# Editing a nanobody against a Haloarcula HalOD1 domain

The surface in question runs from a helical stretch, through a loop, into a β-strand, and mixes hydrophobic side chains with acidic ones. It belongs to a HalOD1 output domain-containing protein from Haloarcula, and the sequence here may be just one domain of it. The binder is a nanobody (VHH).

Target: MTTSSGGSEGFRVGAGESPGDAVLRCVAAEKGCEVLDLAPLQDTIDVHALDQLFEAPGVEALEFSYEGFDVSVEPDRIYLTEQQ

Starting nanobody: EVQLVESGGGLVQPGGSLRLSCAASGSIANISVKAWYRQAPGKGRELVAGIFRQGNEFYADSVKGRFTISRDNAKNTLYLQMNSLRPEDTAVYYCAFLSYDYDLDGLPDYWGQGTLVTVSS

Folding the sequences together gives this model.
């Protein structure tokens, strides 16, 4: 049932990987491109603030739009849903 | 120094709506996230919604589709429109601002005193 593209179980956030870096990696992988080919994530959100929010307890999921995806970030997983 | 004052809480029936306001004063130039947290009786504070300096909004799954965060930069005011309220939304709601402080526990630097929202028949 699991897929490498982050289907129903999403992409794992790696050990020692920040949420922001995970978003970049997962979106680049889903688009089949390099991270440098993406629009700067910092133009969409404050990447340091995203990472900082997940240091606190009680953060379940944060959702935003990036690179044509609805991105859902959880402490250990990222889900991507392609927008129309 | 930033001071935050919330308003707009009250008693509302399930299915009802409320609009919370947070008036900010002081120096806000170094604020990276403006957010709403809530704390139900006997529970810890939890993130409800926030807005990055860049304007992108984010929401906890439990409120997505029902709550809308917004801001008015000219008035230094943050808002939370709460629709389709449920008894489990009952909590003290806090306005909170997170500075560009990268190095610690991820908690906001500035907090208001809170405004009580009670959802009950």
């Amino acid at each position: 049932m699991t897929t490498s593209s982050g289907g129903s179980e999403g992409f794992r956030v790696g050990a020692g990987e920040s949420p922001g870096d995970a978003v970049l990696r997962c979106v680049a992988a889903e688009k089949g491109c390099e991270v440098l080919d993406l629009a700067p994530l910092q133009d969409t959100i404050d990447v340091h603030a995203l990472d900082q929010l997940f240091e606190a307890p009680g953060v379940e999921a944060l959702e935003f739009s990036y690179e044509g995806f609805d991105v859902s970030v959880e402490p250990d997983r990222i889900y991507l849903t392609e927008q129309q | 120094e930033v001071q935050l004052v919330e308003s707009g809480g009250g008693l509302v029936q399930p299915g009802g709506s409320l609009r919370l306001s947070c008036a900010a004063s002081g120096s806000i130039a170094n604020i990276s996230v403006k957010a709403w947290y809530r704390q139900a009786p006997g529970k810890g504070r939890e993130l409800v919604a926030g807005i990055f300096r860049q304007g992108n909004e984010f929401y906890a799954d439990s409120v997505k589709g029902r709550f809308t965060i917004s801001r008015d930069n000219a008035k230094n005011t943050l808002y939370l429109q709460m629709n389709s309220l449920r008894p489990e939304d009952t909590a003290v709601y806090y306005c909170a601002f997170l500075s560009y402080d990268y190095d610690l526990d991820g908690l906001p630097d500035y907090w208001g005193q809170g405004t009580l929202v009670t959802v009950s028949s």

The structures and every change in binding below are computational predictions, with no measurement to confirm them. Numbering is sequential along each chain and follows no antibody scheme. Each step edits the running best, which at first is the starting nanobody, a design that cannot be placed reliably on the target.

## Step 1: Tyr100→Lys

Relative to the running best, predicted binding holds about steady with Tyr100→Lys. The new CDR3 lysine just grazes target Asp46. The charges are complementary, but no salt bridge appears, and the edit is not kept.

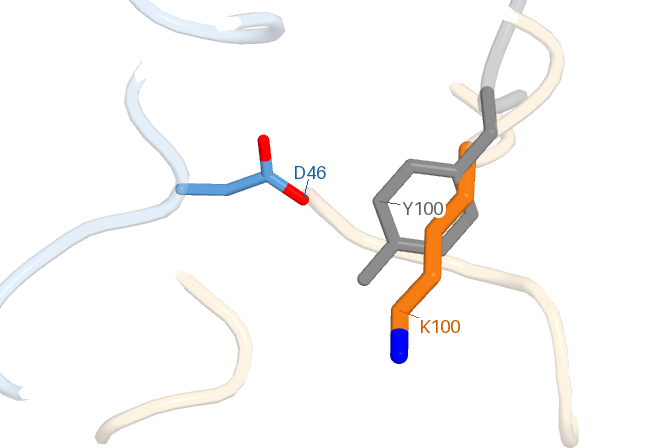
Tyr100→Lys near target Asp46, with the old side chain gray, the new one orange and the target's residues blue, as in all the close-ups. Only one of the repeated predictions is pictured each time, with dashes for its possible hydrogen bonds; the text follows the consensus of the predictions, so the two can differ.

## Step 2: Phe52→Lys

Introduce Phe52→Lys and what you get is a decline in predicted binding. This trades an aromatic ring in CDR2 for a flexible, charged chain. Neither version has a trustworthy pose, so contacts cannot explain the loss. Phe52 stays.

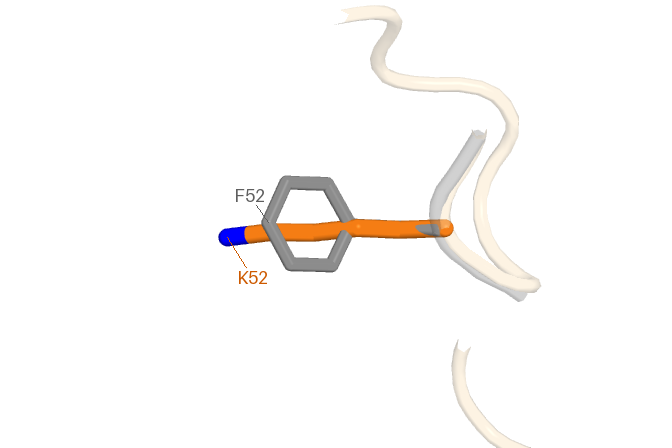
Phe52→Lys, with the old binder laid onto the new pose and no target residue close enough to draw.

## Step 3: Asn56→Asp and Ser99→Ala

The variant with Asn56→Asp and Ser99→Ala is expected to bind less strongly. It adds a negative charge to CDR2 and removes a hydroxyl from CDR3. An acidic target might disfavor the extra charge, but the pose remains uncertain and the edits can't be separated. Both are dropped.

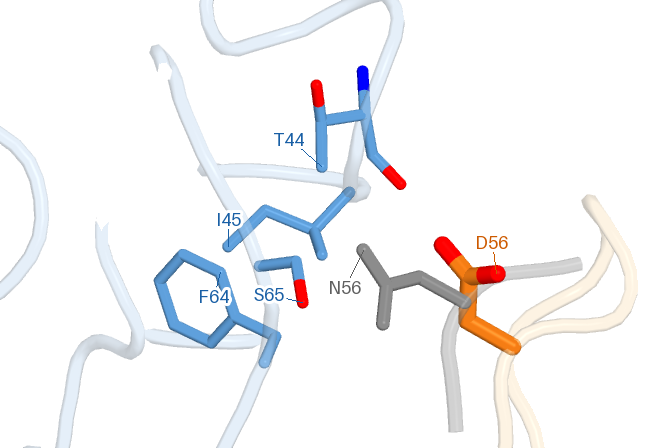
Asn56→Asp with target Thr44, Ile45, Phe64 and Ser65.

## Step 4: Phe58→Tyr and Tyr100→Val

The predicted outcome of Phe58→Tyr with Tyr100→Val is an improvement in target engagement. The nanobody now has a credible pose. Its Tyr58, in CDR2, lies along target Val59, Glu60, Ala61 and Leu62 and hydrogen-bonds to the backbone of Glu60, while its Val100 only brushes target Asp46 and His48.

Tyrosine suits a loop with exposed backbone, offering both a ring for packing and a hydroxyl for bonding. This step alone can't divide the credit, though. Both edits enter the running best.

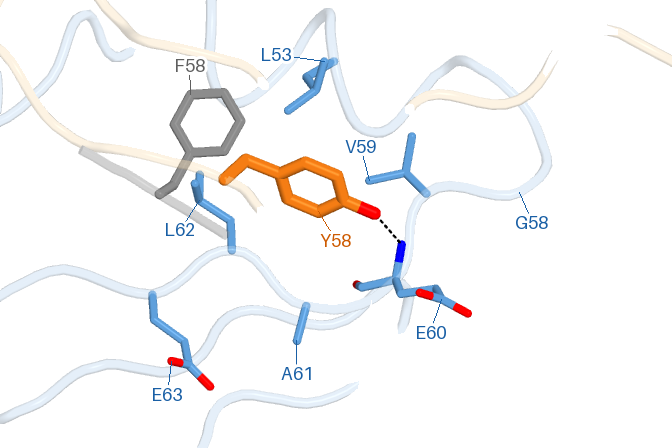
Phe58→Tyr with target Leu53 and the stretch from Gly58 to Glu63.

## Step 5: Val33→Ile

Relative to the running best, Val33→Ile makes the modelled interaction stronger. In CDR1, valine hardly reaches target Ala49, whereas isoleucine rests against both Ala49 and Leu53. The extra carbon seems to fill a gap over this nonpolar helix face, outweighing the loss of nanobody Leu47's contact with Leu53. Ile33 is carried forward.

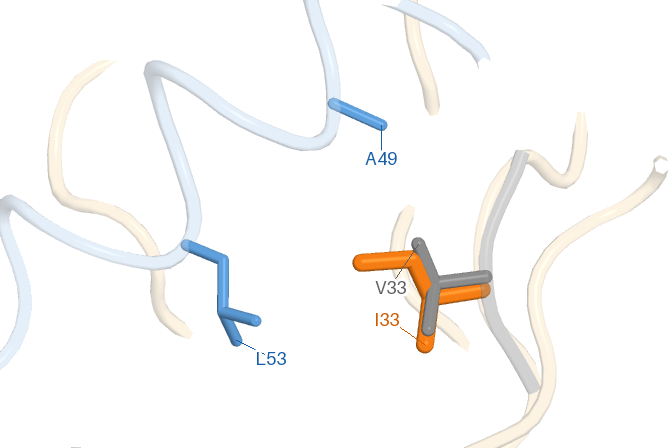
Val33→Ile with target Ala49 and Leu53.

## Step 6: Tyr58→Phe and Leu104→Arg

With Tyr58→Phe and Leu104→Arg, predicted binding deteriorates. Phe58 loses the hydrogen bond to target Glu60 and sits against Leu53 and Leu62 instead of following the loop. In CDR3, Leu104 skims target Gln52 and Glu55, and arginine skims only Gln52, finding no acidic partner.

The surroundings shift too. Nanobody Phe52 leaves target Leu53 and Gln54 gives up packing against Asp46, while Ser32, Leu47 and Gln54 make new contacts. Either edit could be responsible, and neither is kept.

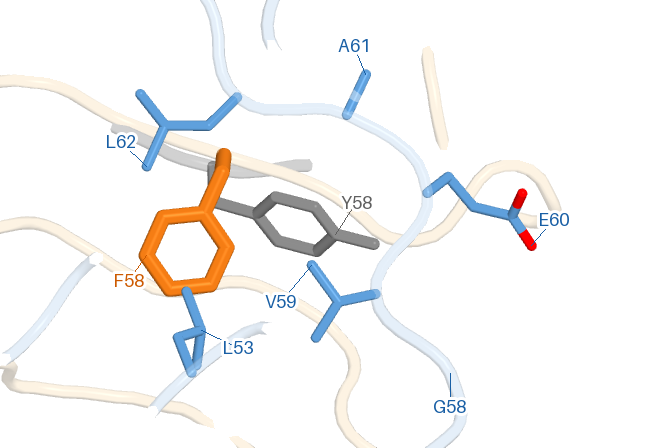
Tyr58→Phe with target Leu53 and Gly58 through Leu62.

## Step 7: Asp105→Glu and Leu107→Arg

Make Asp105→Glu and Leu107→Arg together and you get a steep decline in predicted binding. The original CDR3 residues touch the target only lightly, Asp105 at Gln52, Glu55 and Ala56, and Leu107 at Ala56. The variant has no dependable pose at all. Longer charged chains may disturb the loop or its approach, but such faint contacts don't settle it. The pair is discarded.

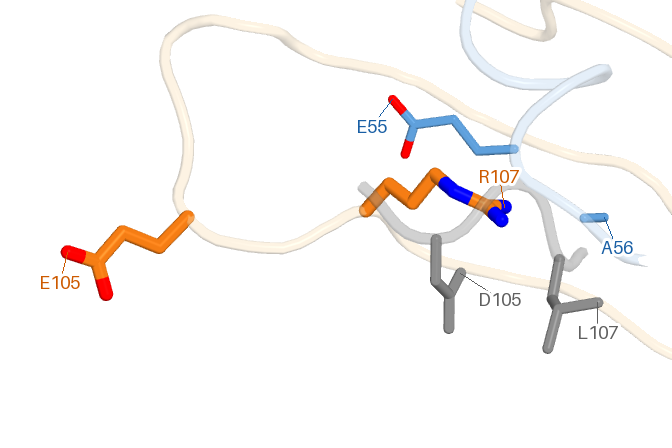
Leu107→Arg and Asp105→Glu laid onto the earlier design's pose, with target Glu55 and Ala56.

## Step 8: Tyr58→Phe

The variant with Tyr58→Phe alone is predicted to bind less strongly. Again the ring moves to target Leu53 and Leu62 and the bond to Glu60 disappears. Nanobody Asp61 also loses its backbone hydrogen bond to Glu60, and Phe52 comes off Leu53. New contacts from nanobody Ser32 to target Asp46 and from Gln54 to the Ile45 backbone evidently don't compensate.

Only a hydroxyl has been removed, so I read that group as the anchor holding the ring along the target's loop. Tyr58 stays.

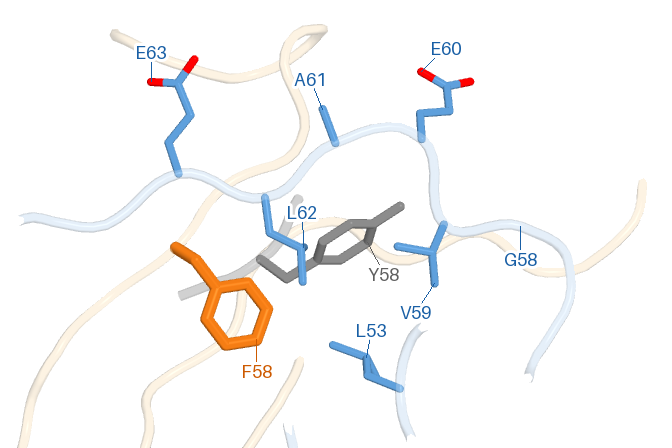
Tyr58→Phe with target Leu53 and Gly58 through Glu63.

## Step 9: Gly106→Asp

The computed outcome of Gly106→Asp is a large loss of engagement. This CDR3 glycine sits lightly against target Gln52 and Ala56, and with aspartate the pose becomes unreliable. There may be little room for a side chain, or the loop may need glycine's backbone freedom. A negative charge near target Glu55 could add to the cost. Gly106 is retained.

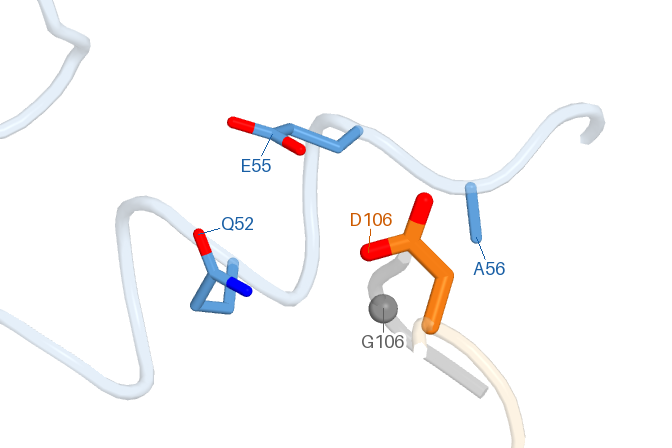
Gly106→Asp laid onto the earlier design's pose, with target Gln52, Glu55 and Ala56.

## Step 10: Asn56→Gly

Against the running best, Asn56→Gly makes the predicted interaction much weaker. Asn56 leans on target Ile45, and without that side chain the nanobody no longer has a well-defined placement. Glycine removes the packing and may also loosen CDR2, which suggests this position needs some bulk. The edit is rejected.

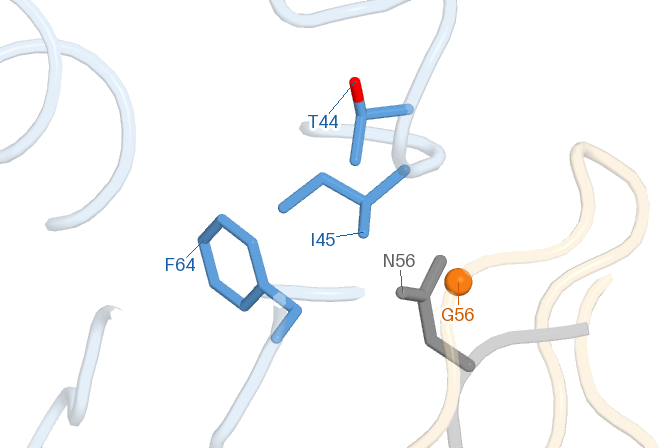
Asn56→Gly with target Thr44, Ile45 and Phe64.

## Step 11: Phe52→Tyr

For Phe52→Tyr, predicted binding deteriorates sharply. Phe52 nests among target Ile45, Ala49, Leu50, Leu53 and Leu62, a thoroughly nonpolar set, while the tyrosine variant finds no convincing pose. A hydroxyl there would plausibly be crowded, or buried without a partner. The earlier lysine result also fits a site that dislikes polar groups. Phe52 stays.

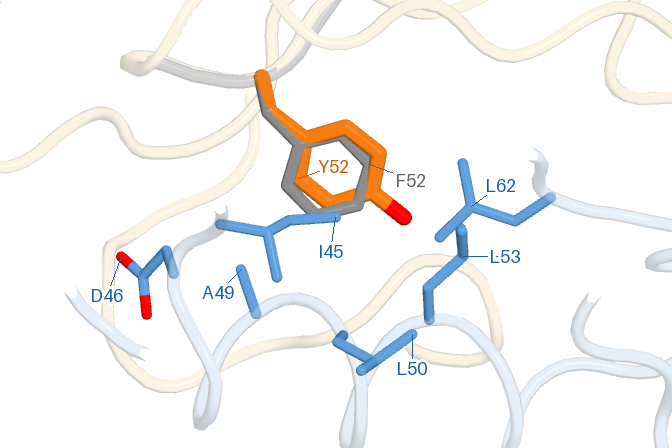
Phe52→Tyr laid onto the earlier design's pose, with target Ile45, Asp46, Ala49, Leu50, Leu53 and Leu62.

## Step 12: Asn56→Val

Introduce Asn56→Val and what you get is a large improvement in predicted binding. Asparagine contacts only target Ile45, but valine also reaches Leu62 and Phe64 on the strand. A branched, nonpolar side chain appears to match this hydrophobic patch far better than an amide. That agrees with the poor showing of glycine and of the pair containing aspartate. This variant becomes the running best.

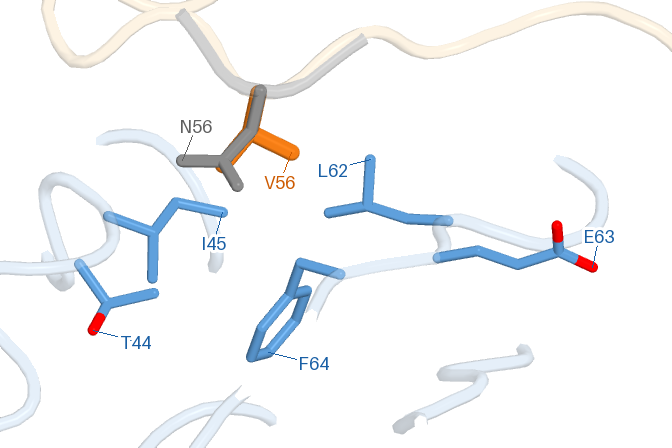
Asn56→Val with target Thr44, Ile45, Leu62, Glu63 and Phe64.

## Step 13: Val56→Asn and Ser99→Tyr

The variant with Val56→Asn and Ser99→Tyr is predicted to bind far less strongly. Position 56 falls back to touching only target Ile45, and nanobody Tyr58 stops packing against Glu60. Neither serine nor tyrosine at 99 makes lasting contact with the target. Given step 12, the return to asparagine could account for the loss, though Tyr99's share is unknown. Neither edit is kept.

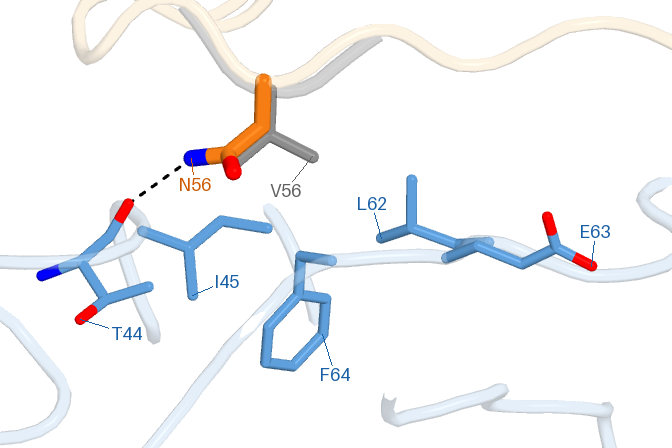
Val56→Asn with target Thr44, Ile45, Leu62, Glu63 and Phe64.

## Step 14: Ile33→Val and Tyr58→His

The modelled outcome of Ile33→Val with Tyr58→His is a heavy loss of engagement. Val33 gives up target Leu53 and scarcely meets Ala49. His58 shifts to Leu53 and Leu62, much as phenylalanine does, and bonds to the backbone of Ala61 instead of Glu60.

Nanobody Val56 also loses target Leu62, and Lys64 loses its salt bridge to Glu63, although Ser32 gains contact with Asp46. Both edited sites look less well fitted, but their costs can't be separated. The running best stands.

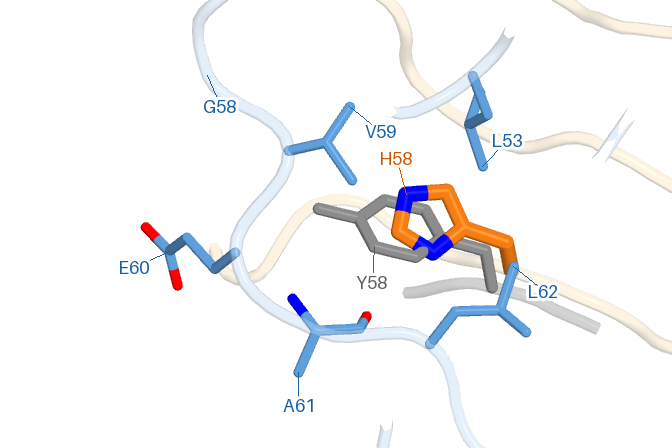
Tyr58→His with target Leu53 and Gly58 through Leu62.

## Step 15: Gly106→Thr

Relative to the running best, Gly106→Thr makes the computed interaction weaker. Glycine lightly meets target Gln52, Glu55 and Ala56, while threonine keeps only a glancing contact with Gln52, and nanobody Val100 settles against Ala49. Since a neutral side chain also carries a penalty, charge is unlikely to be the whole story behind the aspartate result. Space or backbone shape probably matters, and Gly106 stays.

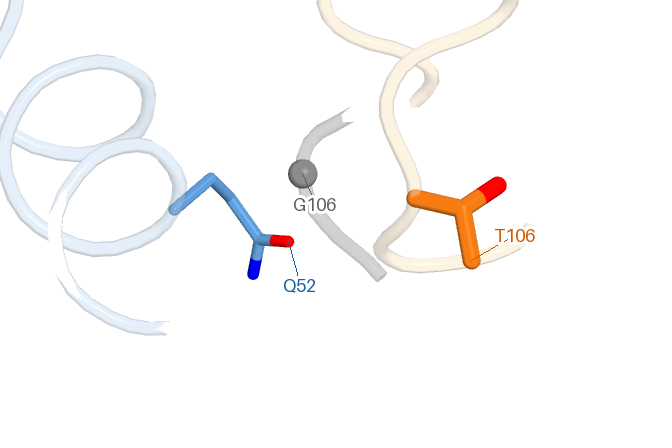
Gly106→Thr near target Gln52, with the old binder laid onto the new pose.

## Step 16: Ser99→Gly and Leu107→Ile

With Ser99→Gly and Leu107→Ile, predicted binding is essentially unchanged. Position 99 has no persistent target contact either way, and isoleucine gives up only Leu107's faint touch on target Ala56. These CDR3 changes seem too peripheral to matter much, and they are not adopted.

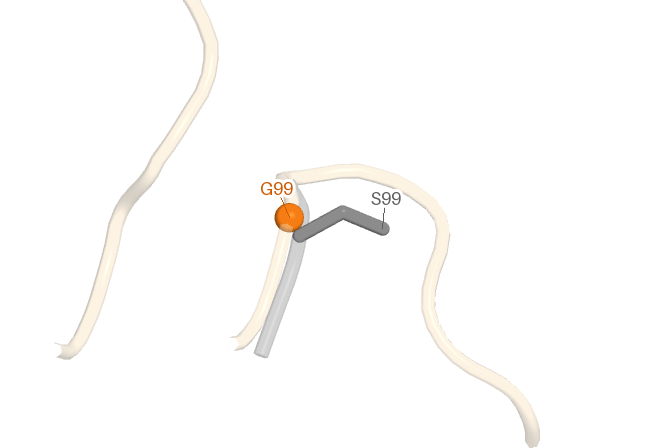
Ser99→Gly, with no target residue close enough to draw.

## Step 17: Pro108→Ile

Introduce Pro108→Ile and you get no real shift in predicted binding. Neither residue at this CDR3 position holds a contact with the target. Nanobody Ser32 gains a hydrogen bond to target Asp46 and Leu107 now rests on Gln52, but these bring no net benefit. Pro108 remains.

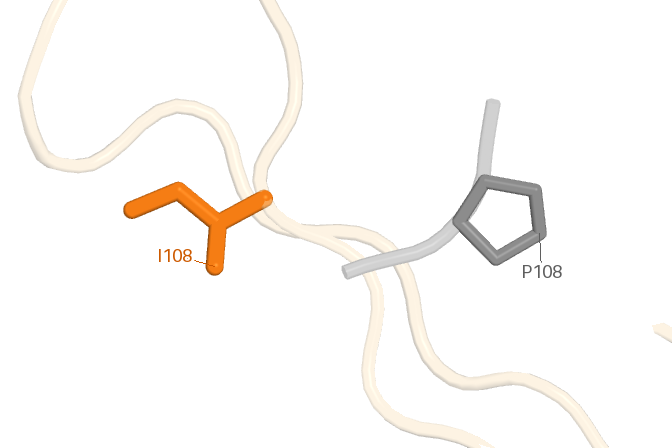
Pro108→Ile, with the old binder laid onto the new pose and no target residue close enough to draw.

## Step 18: Asp103→Tyr

The Asp103→Tyr variant is expected to bind about as strongly as the running best. Aspartate only grazes target Gln52, whereas tyrosine lies against His48 and Gln52. Covering these polar helix residues may be worth less than covering hydrophobic ones, though the contacts alone don't say why nothing is gained. The edit is not carried forward.

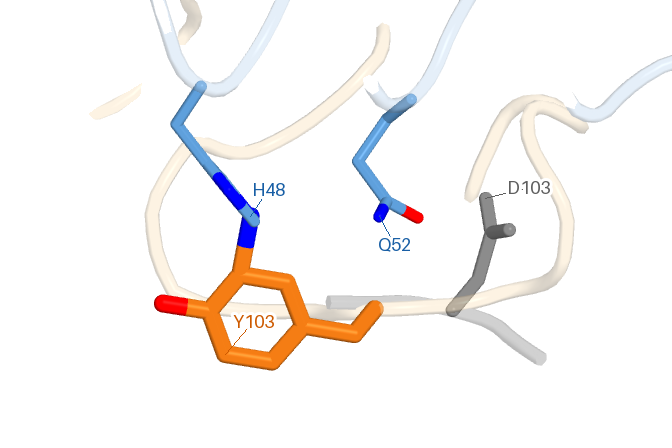
Asp103→Tyr with target His48 and Gln52.

## Step 19: Arg53→Lys and Glu57→Pro

The predicted outcome of Arg53→Lys with Glu57→Pro, both in CDR2, is a large loss of engagement. Arg53 forms a salt bridge with target Asp46, which the shorter lysine only just reaches. Glu57 brushes target Leu62 and Glu63, and proline brushes only Leu62.

Nanobody Tyr58 also loses its packing and hydrogen bond at target Glu60 and moves onto Leu53, which Ile33 no longer contacts. The broken salt bridge and a backbone constrained by proline are both plausible causes. Both edits are dropped.

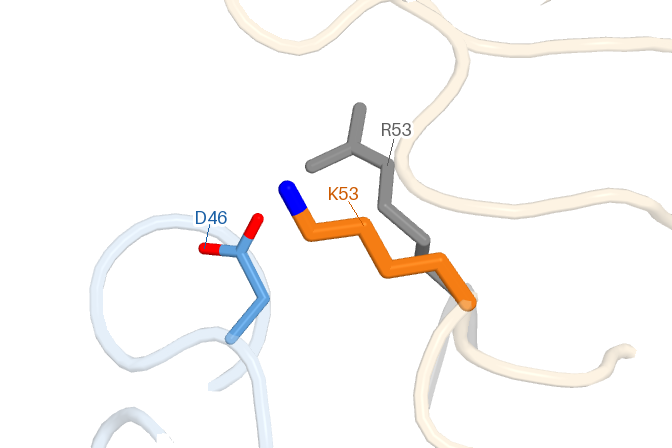
Arg53→Lys with target Asp46.

## The resulting design

The best design overall is the one from step 12, carrying Val33→Ile, Asn56→Val, Phe58→Tyr and Tyr100→Val. It has a confidently modelled interface and is predicted to bind far better than the start.

Final nanobody: EVQLVESGGGLVQPGGSLRLSCAASGSIANISIKAWYRQAPGKGRELVAGIFRQGVEYYADSVKGRFTISRDNAKNTLYLQMNSLRPEDTAVYYCAFLSVDYDLDGLPDYWGQGTLVTVSS

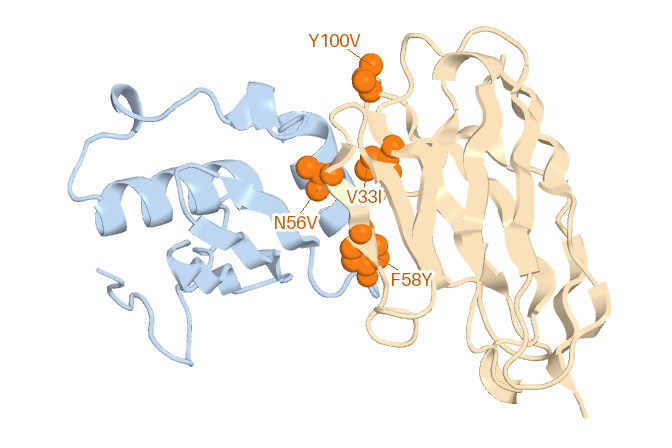
The whole final complex, with the target pale blue, the binder pale orange and the side chains that differ from the start as orange spheres.

## What this target wants from a binder

The predictions favor a hydrophobic center supplied mostly by CDR2. That means an unsubstituted ring, Phe52, among target Ile45, Ala49, Leu50, Leu53 and Leu62. Beside it go branched nonpolar side chains: Val56 against target Ile45, Leu62 and Phe64, and Ile33 from CDR1 against Ala49 and Leu53.

Around that center, they favor well-placed polar groups. Tyr58 and its hydrogen bond to the target's Glu60 backbone have the most direct support. The model also has nanobody Arg53 pairing with target Asp46, Gln54 bonding to the backbones of Gln42 and Asp46, framework Lys64 pairing with Glu63, and Asp61 making a backbone hydrogen bond to Glu60 despite their like charges. None of these last four is tested alone.

CDR3 contributes less direct contact, chiefly Tyr102 against target His48, and added packing at 103 brings no predicted gain. It still appears to need glycine at 106. The predictions argue against polar groups at 52, glycine or polar residues at 56, a shorter side chain at 33, removing the hydroxyl at 58, and counting on extra positive charge just because the target is acidic.